A nanobody against the protein component of ribonuclease P

The surface we are looking at is a stretch of helix and a neighbouring strand, where hydrophobic side chains lie close to several arginines. It belongs to our target, the ribonuclease P protein component from Polyangiaceae, and the binder covering it is a nanobody of 113 residues.

Here is the target: MGRLSRAQRIRKRPDFIRIQEGGIRVTSRHFLLLLAPSSDRNLPPRLGVVASRKVGGAVERNRSKRLVREVFRQSGAVFPAGIDVVVIVRPGAHLLSCAQMEAELQGVAPFIRRRAQEVLRRAHPSS

And here is the starting nanobody: QVQLQESGGGLVQAGGSLRLSCAASGNISSREGSGWYRQAPGKEREFVAAIFSDGGTEYADSVKGRFTISRDNAKNTVYLQMNSLKPEDTAVYYCASGGLAYWGQGTQVTVSS

Computed backbone of the complex, before any changes:
Amino acid sequence: MGRLSRAQRIRKRPDFIRIQEGGIRVTSRHFLLLLAPSSDRNLPPRLGVVASRKVGGAVERNRSKRLVREVFRQSGAVFPAGIDVVVIVRPGAHLLSCAQMEAELQGVAPFIRRRAQEVLRRAHPSS
Amino acid sequence: QVQLQESGGGLVQAGGSLRLSCAASGNISSREGSGWYRQAPGKEREFVAAIFSDGGTEYADSVKGRFTISRDNAKNTVYLQMNSLKPEDTAVYYCASGGLAYWGQGTQVTVSS
């Protein structure tokens, strides 16, 4: 099983700040997703994951982050090219199986696609 | 905080119609819109239809042209008009708001041939 490449990850603190402060929200039971345009409309989507102490201790936070990254890798075209997404993990997420987490993400996929289109439209208004 | 209550389910013959209602109480944020999902026995819950805050709609391919989602903001209610029903539409139908943050208890729809 492959891990996310460095190009698929949001790694720099200014990027996390930009996305968390200006991103368009999609909310589910265990996740808050913040969507922002990336530097290049043609780049594949990138992922950053945030888990606060409200989620639990280090083990719980790391498990939640690992599961989110795995689900992101598996989820196909839920996020379009040109989108950076920061996922803020909410309490209880560490109790989910991978299948439960994927089902939650897929359940909000129509909302994700709609909000992502809005993000891209705002960043590229000639469309 | 928010309570959602579905109604309008029941038994109907194939080819028939039903209109589901989802009444919301409490303080609703509809930034992300509302939607209908369904779960048939032995299957995972699947997306049916959504209506977004800007009035746009989206439908699962399996229901396009047969189902219509609508909203009455004065009544704080979302509707699903289901026409040309098929036995495959048999499921418990759930209303959701704020993405998947709030769910109703579900209403059974049974389509007989």

Residues are numbered sequentially along each chain, with no antibody numbering scheme. Every structure and every change in binding is computed, and none is measured.

In the starting model, the binder's Glu32, in CDR1, hydrogen bonds to the target strand at Val26 and Thr27. The other contacts fall on the helix. From the framework, Tyr37 hydrogen bonds to the backbone of target Gly107, and Phe47 rests on target Pro110. In CDR2, Ala50 and Phe52 meet target Phe111, while Asp54 and Glu58 pair with target Arg114 and Arg113, respectively. CDR3 contributes Leu100. In each round we make one swap in the current lead, the best design so far, and compare the result with that lead.

Round 1. We begin in the binder's CDR3 with Gly99 to Ala. The glycine just grazes target Thr27, Val108 and Phe111. The swap is predicted to diminish binding, so glycine stays. The variant has no reliable pose, and we can only guess at the reason: there may be little room for a methyl group, or the loop may need a backbone shape that glycine adopts more easily.

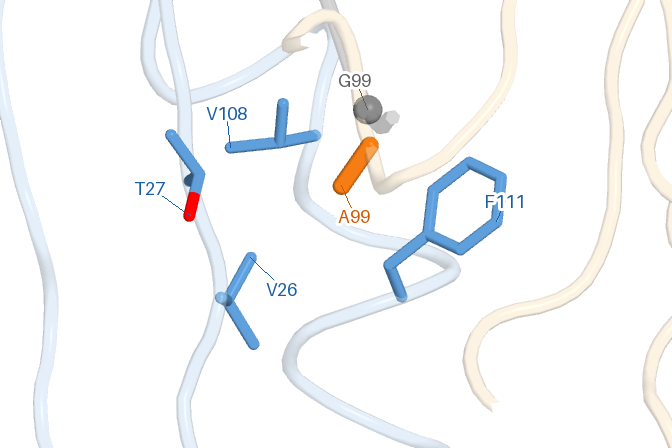
Binder Gly99 to Ala, with the old residue in gray, the new side chain in orange and target Val26, Thr27, Val108 and Phe111 in blue. Only one of the repeated predictions is pictured each time, with dashes for its possible hydrogen bonds; the discussion ignores those that don't recur across predictions.

Round 2. In CDR2 we change Asp54 to Asn, where the aspartate forms a salt bridge with target Arg114. The result is a predicted loss, and we keep the aspartate. The model cannot place this variant with confidence. Asparagine has nearly the same shape but no charge, which suggests that the attraction to the arginine matters.

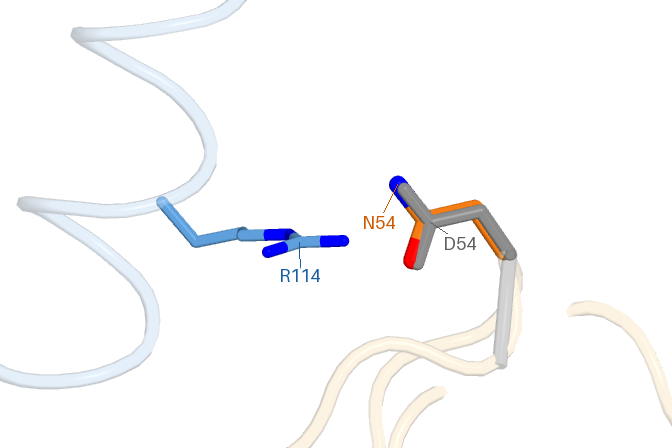
Binder Asp54 to Asn beside target Arg114, with the variant laid onto the earlier design's pose.

Round 3. Next is Arg31 to Asp, in CDR1, where the arginine makes only glancing contact with target Arg115. This is predicted to boost binding, and Asp31 joins the current lead. The aspartate also merely brushes Arg115, so direct contacts do not explain the gain. Plausibly, trading a positive charge for a negative one helps near so many target arginines.

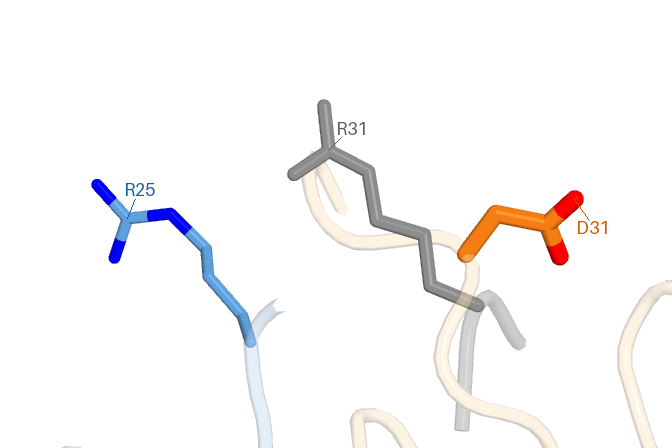
Binder Arg31 to Asp, shown with target Arg25.

Round 4. Now consider Phe52 to Val. This CDR2 ring lies against Phe111 and Arg114 on the target helix. Here we get a large predicted loss, and phenylalanine remains. There is no trustworthy pose to inspect, but valine is still hydrophobic, so the missing ingredient is probably the reach and broad face of the ring.

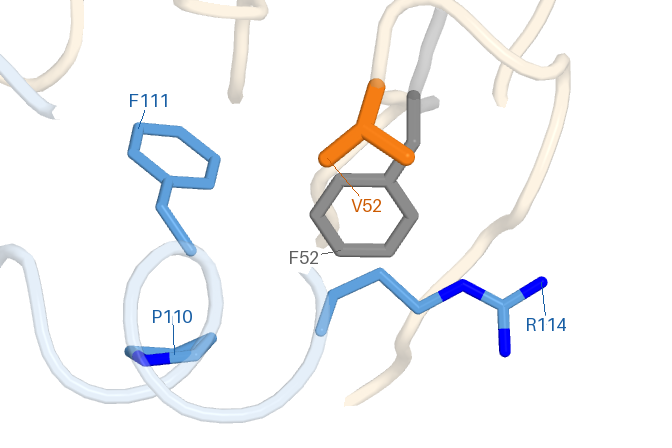
Binder Phe52 to Val, with target Pro110, Phe111 and Arg114.

Round 5. We return to the binder's salt bridge with target Arg114 and change Asp54 to Thr. The swap is predicted to diminish binding and is set aside. How this variant sits is uncertain. Both neutral, polar replacements have fallen short, strengthening the inference that this position needs its negative charge.

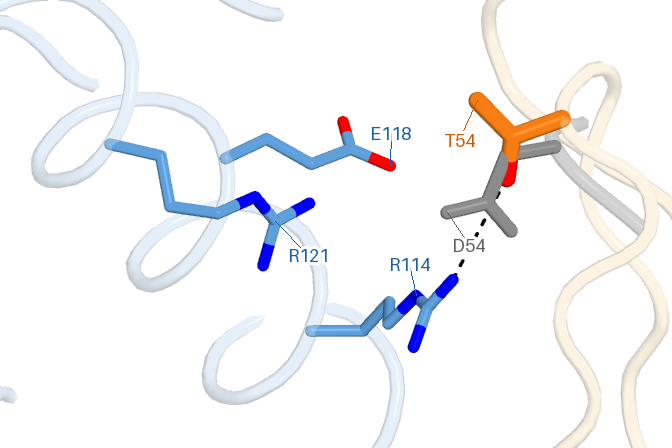
Binder Asp54 to Thr, with target Arg114, Glu118 and Arg121.

Round 6. Take Ser30 to Asp, at a CDR1 position that has no consistent contact with the target. Predicted binding is essentially unchanged, so the current lead keeps its serine. The aspartate finds no lasting partner either. Apparently, extra negative charge does not help everywhere, even right beside binder position 31.

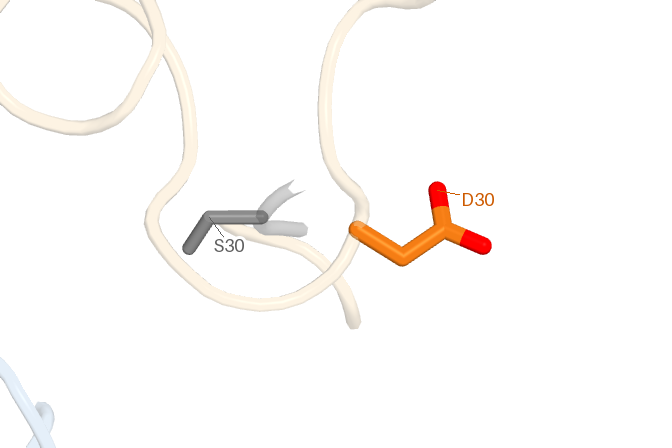
Binder Ser30 to Asp, with the old binder laid onto the new pose and no target residue near enough to draw.

Round 7. In CDR3 we swap Leu100 to Ile. In the current lead, the leucine nestles against target Val108 and Phe111. We see a predicted gain and carry Ile100 forward. Isoleucine keeps those contacts, adds target Ser28, and makes a backbone-to-backbone hydrogen bond with target Thr27. Side chains that branch close to the backbone favor extended conformations, which may help align this loop with the target strand.

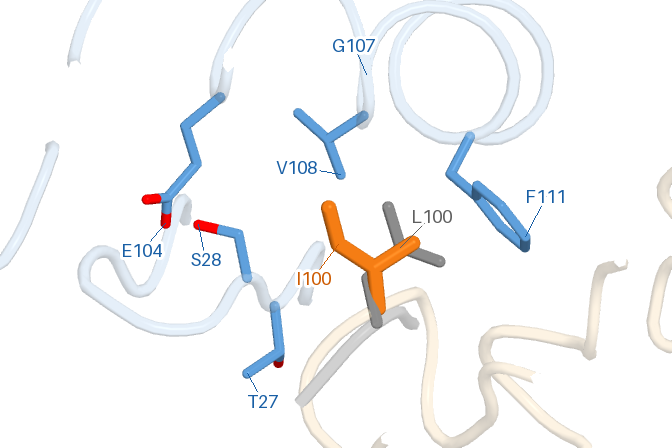
Binder Leu100 to Ile, among target Thr27, Ser28, Glu104, Gly107, Val108 and Phe111.

Round 8. One step along CDR3, we change Ala101 to Glu. The alanine sits against target Thr27. The swap is predicted to boost binding, and this design becomes the current lead. Glutamate still touches Thr27 and also reaches Arg90, in a target loop, lying against it and forming a salt bridge. That new pairing is the likely source of the gain.

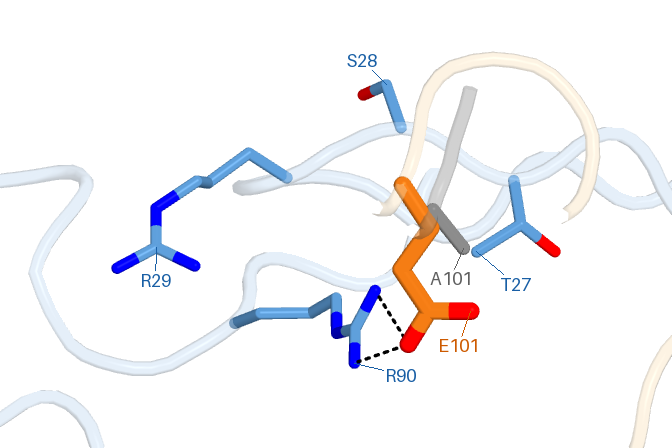
Binder Ala101 to Glu, with target Thr27, Ser28, Arg29 and Arg90.

Round 9. Back in CDR1, we have Glu32 to Asp. The glutamate lies along target Arg25, Val26 and Thr27, hydrogen bonding to both the backbone and the side chain of Thr27. The outcome is a predicted loss, so Glu32 stays. Aspartate preserves the bonds to Thr27 and even adds a salt bridge with target Arg115, but it gives up the packing along the strand. The longer side chain's fit seems to be worth more than the new charge pair.

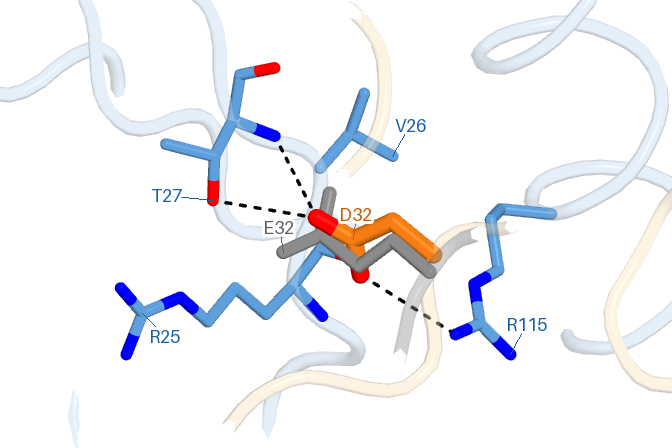
Binder Glu32 to Asp, with target Arg25, Val26, Thr27 and Arg115.

Round 10. What about Ile100 to Ser? Besides its backbone bond to target Thr27, this CDR3 isoleucine contacts target Ser28, Gly107, Val108 and Phe111. Serine is predicted to diminish binding, and we retain isoleucine. The backbone bond survives while the packing disappears, so hydrophobic bulk appears to contribute in its own right.

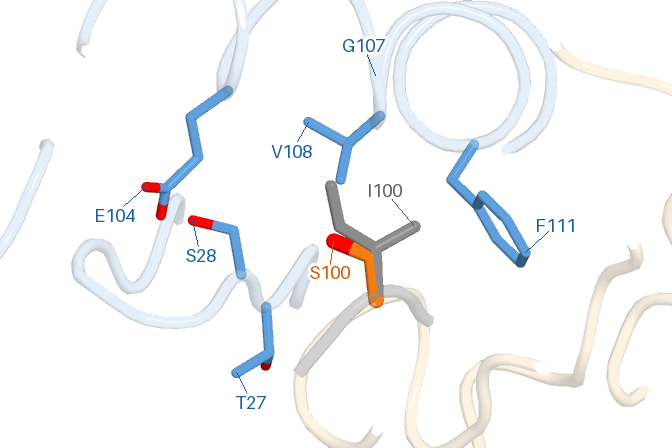
Binder Ile100 to Ser, among target Thr27, Ser28, Glu104, Gly107, Val108 and Phe111.

Round 11. Next door we try Glu101 to Asp. The glutamate touches target Thr27 and Arg90 and is salt-bridged to the arginine. This brings a predicted loss, leaving the current lead as it is. Aspartate keeps the bridge but loses the packing, and binder Ile100 loses its backbone bond to target Thr27 and its contact with target Phe111. A new salt bridge between binder Asp31 and target Arg25 does not make up the difference. Perhaps the loop has to shift for the shorter acid to reach Arg90.

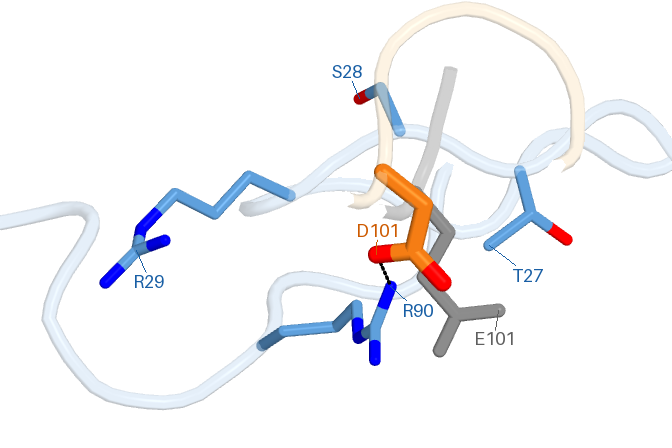
Binder Glu101 to Asp, with target Thr27, Ser28, Arg29 and Arg90.

Round 12. We move to Ser34 to Gly, in CDR1, where the serine scarcely meets target Phe111. The predicted loss is large, and serine is kept. So faint a contact does not explain this, and the variant gives no dependable pose. One possibility is that glycine loosens the backbone or removes support for neighbouring binder side chains.

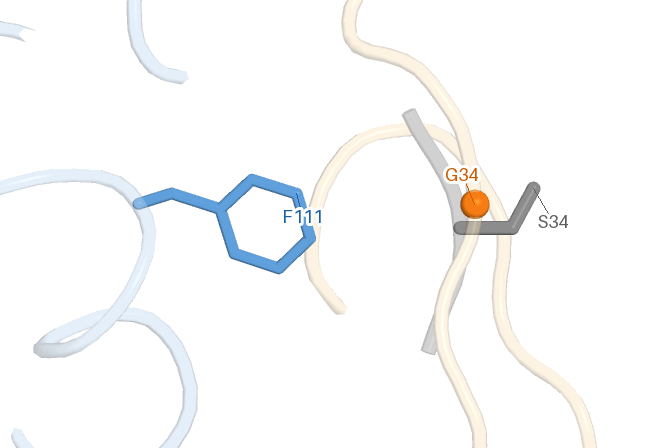
Binder Ser34 to Gly, beside target Phe111.

Round 13. Now we swap Glu101 to Ile, at the CDR3 position that rests on target Thr27 and pairs with target Arg90. This is predicted to diminish binding sharply, so glutamate stays. Isoleucine touches target Thr27 and Ser28, but the salt bridge is gone, and binder Ile100 again loses its backbone bond and its contact with target Phe111. Binder Glu32 and Glu58 pick up packing on target Phe111 and Pro110, respectively, without rescuing the design. Aspartate disturbs Ile100 similarly at a smaller cost, which suggests that charge and length both count.

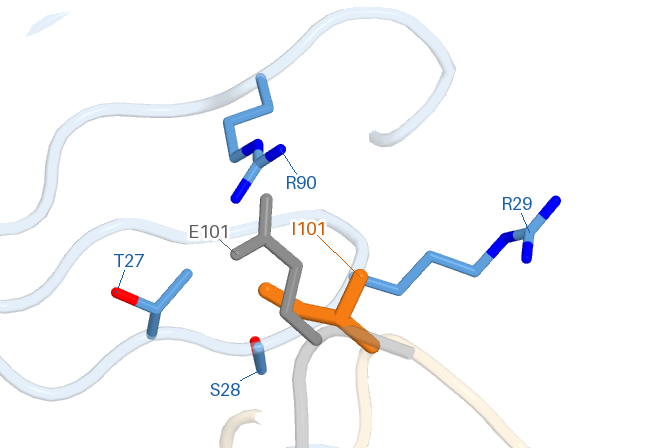
Binder Glu101 to Ile, with target Thr27, Ser28, Arg29 and Arg90.

Round 14. In CDR2 we change Phe52 to Gln. In the current lead, the ring covers target Pro110, Phe111 and Arg114. A large predicted loss follows, and the swap is dropped. The model settles on no convincing arrangement. Since neither a small hydrophobic residue nor a longer polar one substitutes, this patch of helix probably calls for a large, flat, nonpolar partner.

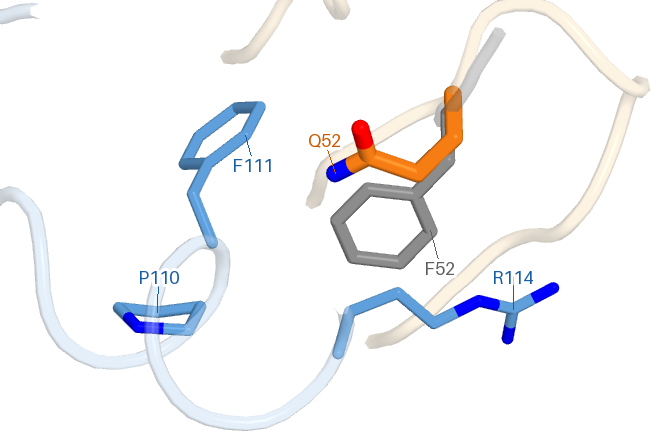
Binder Phe52 to Gln, laid onto the earlier design's pose, with target Pro110, Phe111 and Arg114.

Round 15. Here is Glu32 to Ser, replacing the CDR1 side chain that runs along target Arg25, Val26 and Thr27 and hydrogen bonds to that threonine. It is predicted to diminish binding, and we stay with glutamate. Serine only skims target Thr27 and Arg115. Its hydroxyl can form hydrogen bonds, but the side chain is presumably too short to make them here.

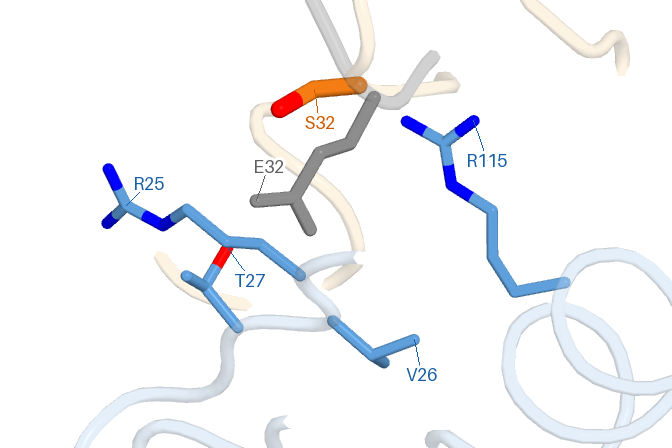
Binder Glu32 to Ser, with target Arg25, Val26, Thr27 and Arg115.

Round 16. We turn to Ser53 to Thr, in CDR2, where the serine has marginal contact with target Arg115. This gives a predicted gain, and Thr53 enters the current lead. Threonine has no persistent contact with the target, so the contacts leave the gain unexplained. It might steady the loop between binder Phe52 and Asp54, though that is conjecture.

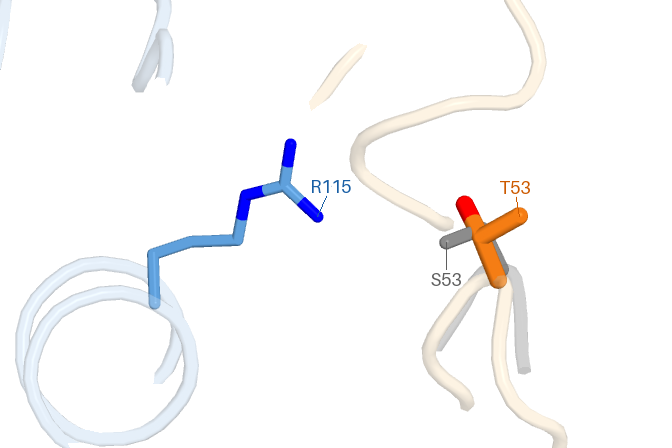
Binder Ser53 to Thr, shown with target Arg115.

Round 17. In CDR1 we swap Glu32 to Ala. The glutamate rests against target Val26 and Thr27, with its hydrogen bonds to Thr27 in place. The swap is predicted to diminish binding greatly and is not kept. Alanine makes only a faint contact with target Phe111. Elsewhere, binder Phe52 loses its packing on target Pro110, as does binder Ile100 on target Phe111. Glu32 may therefore help seat the whole interface.

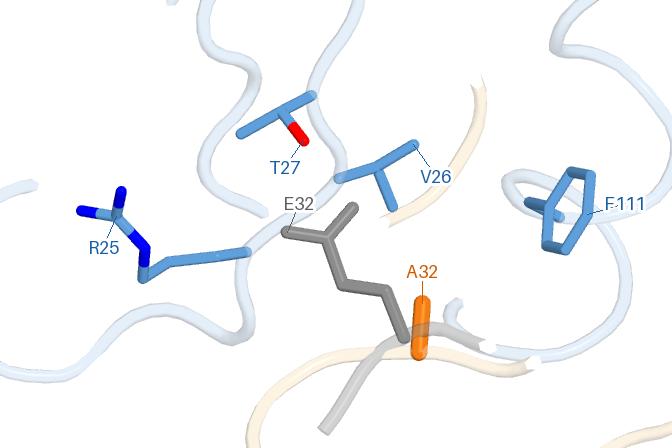
Binder Glu32 to Ala, with target Arg25, Val26, Thr27 and Phe111.

The best design overall is the lead from round 16, which carries Arg31 to Asp, Ser53 to Thr, Leu100 to Ile and Ala101 to Glu.

Its sequence is: QVQLQESGGGLVQAGGSLRLSCAASGNISSDEGSGWYRQAPGKEREFVAAIFTDGGTEYADSVKGRFTISRDNAKNTVYLQMNSLKPEDTAVYYCASGGIEYWGQGTQVTVSS

Together, these swaps give a large predicted gain over the start, with moderate confidence in the modelled interface. In this model, the backbone of binder Asp31 also hydrogen bonds to target Arg115.

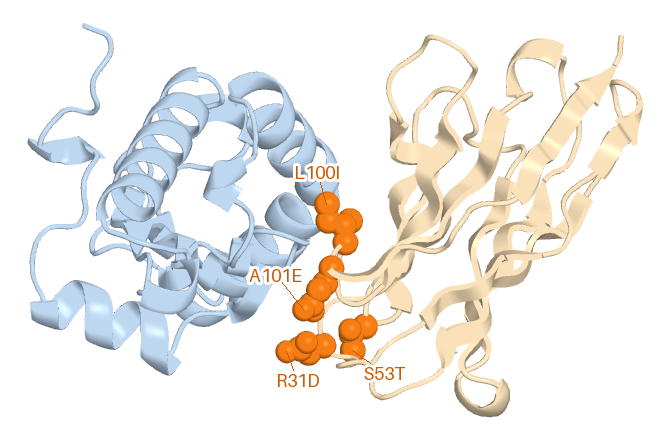
The whole final complex, with the target in pale blue, the binder in pale orange and the side chains that differ from the start as orange spheres.

So what does this target want from a binder? The predictions favor hydrophobic cover around target Phe111, supplied by an aromatic ring at binder position 52 and by isoleucine at 100, whose backbone also bonds to the target strand. Around that core they favor well-placed acids: glutamate at 32 to hydrogen bond with target Thr27, aspartate at 54 for target Arg114, and glutamate at 101 for target Arg90. Binder Tyr37, Phe47, Ala50 and Glu58 also line the interface, although no swap tests them.

At positions with little direct contact, the predictions prefer aspartate to arginine at 31 and threonine to serine at 53, and they favor leaving the binder's Ser34 and Gly99 alone. They argue against shortening either glutamate at 32 or 101, neutralizing the acids at 32, 54 or 101, or giving up hydrophobic bulk at 52 or 100. On this surface, an acid tends to do best in the predictions when it reaches its partner and leaves the surrounding packing intact.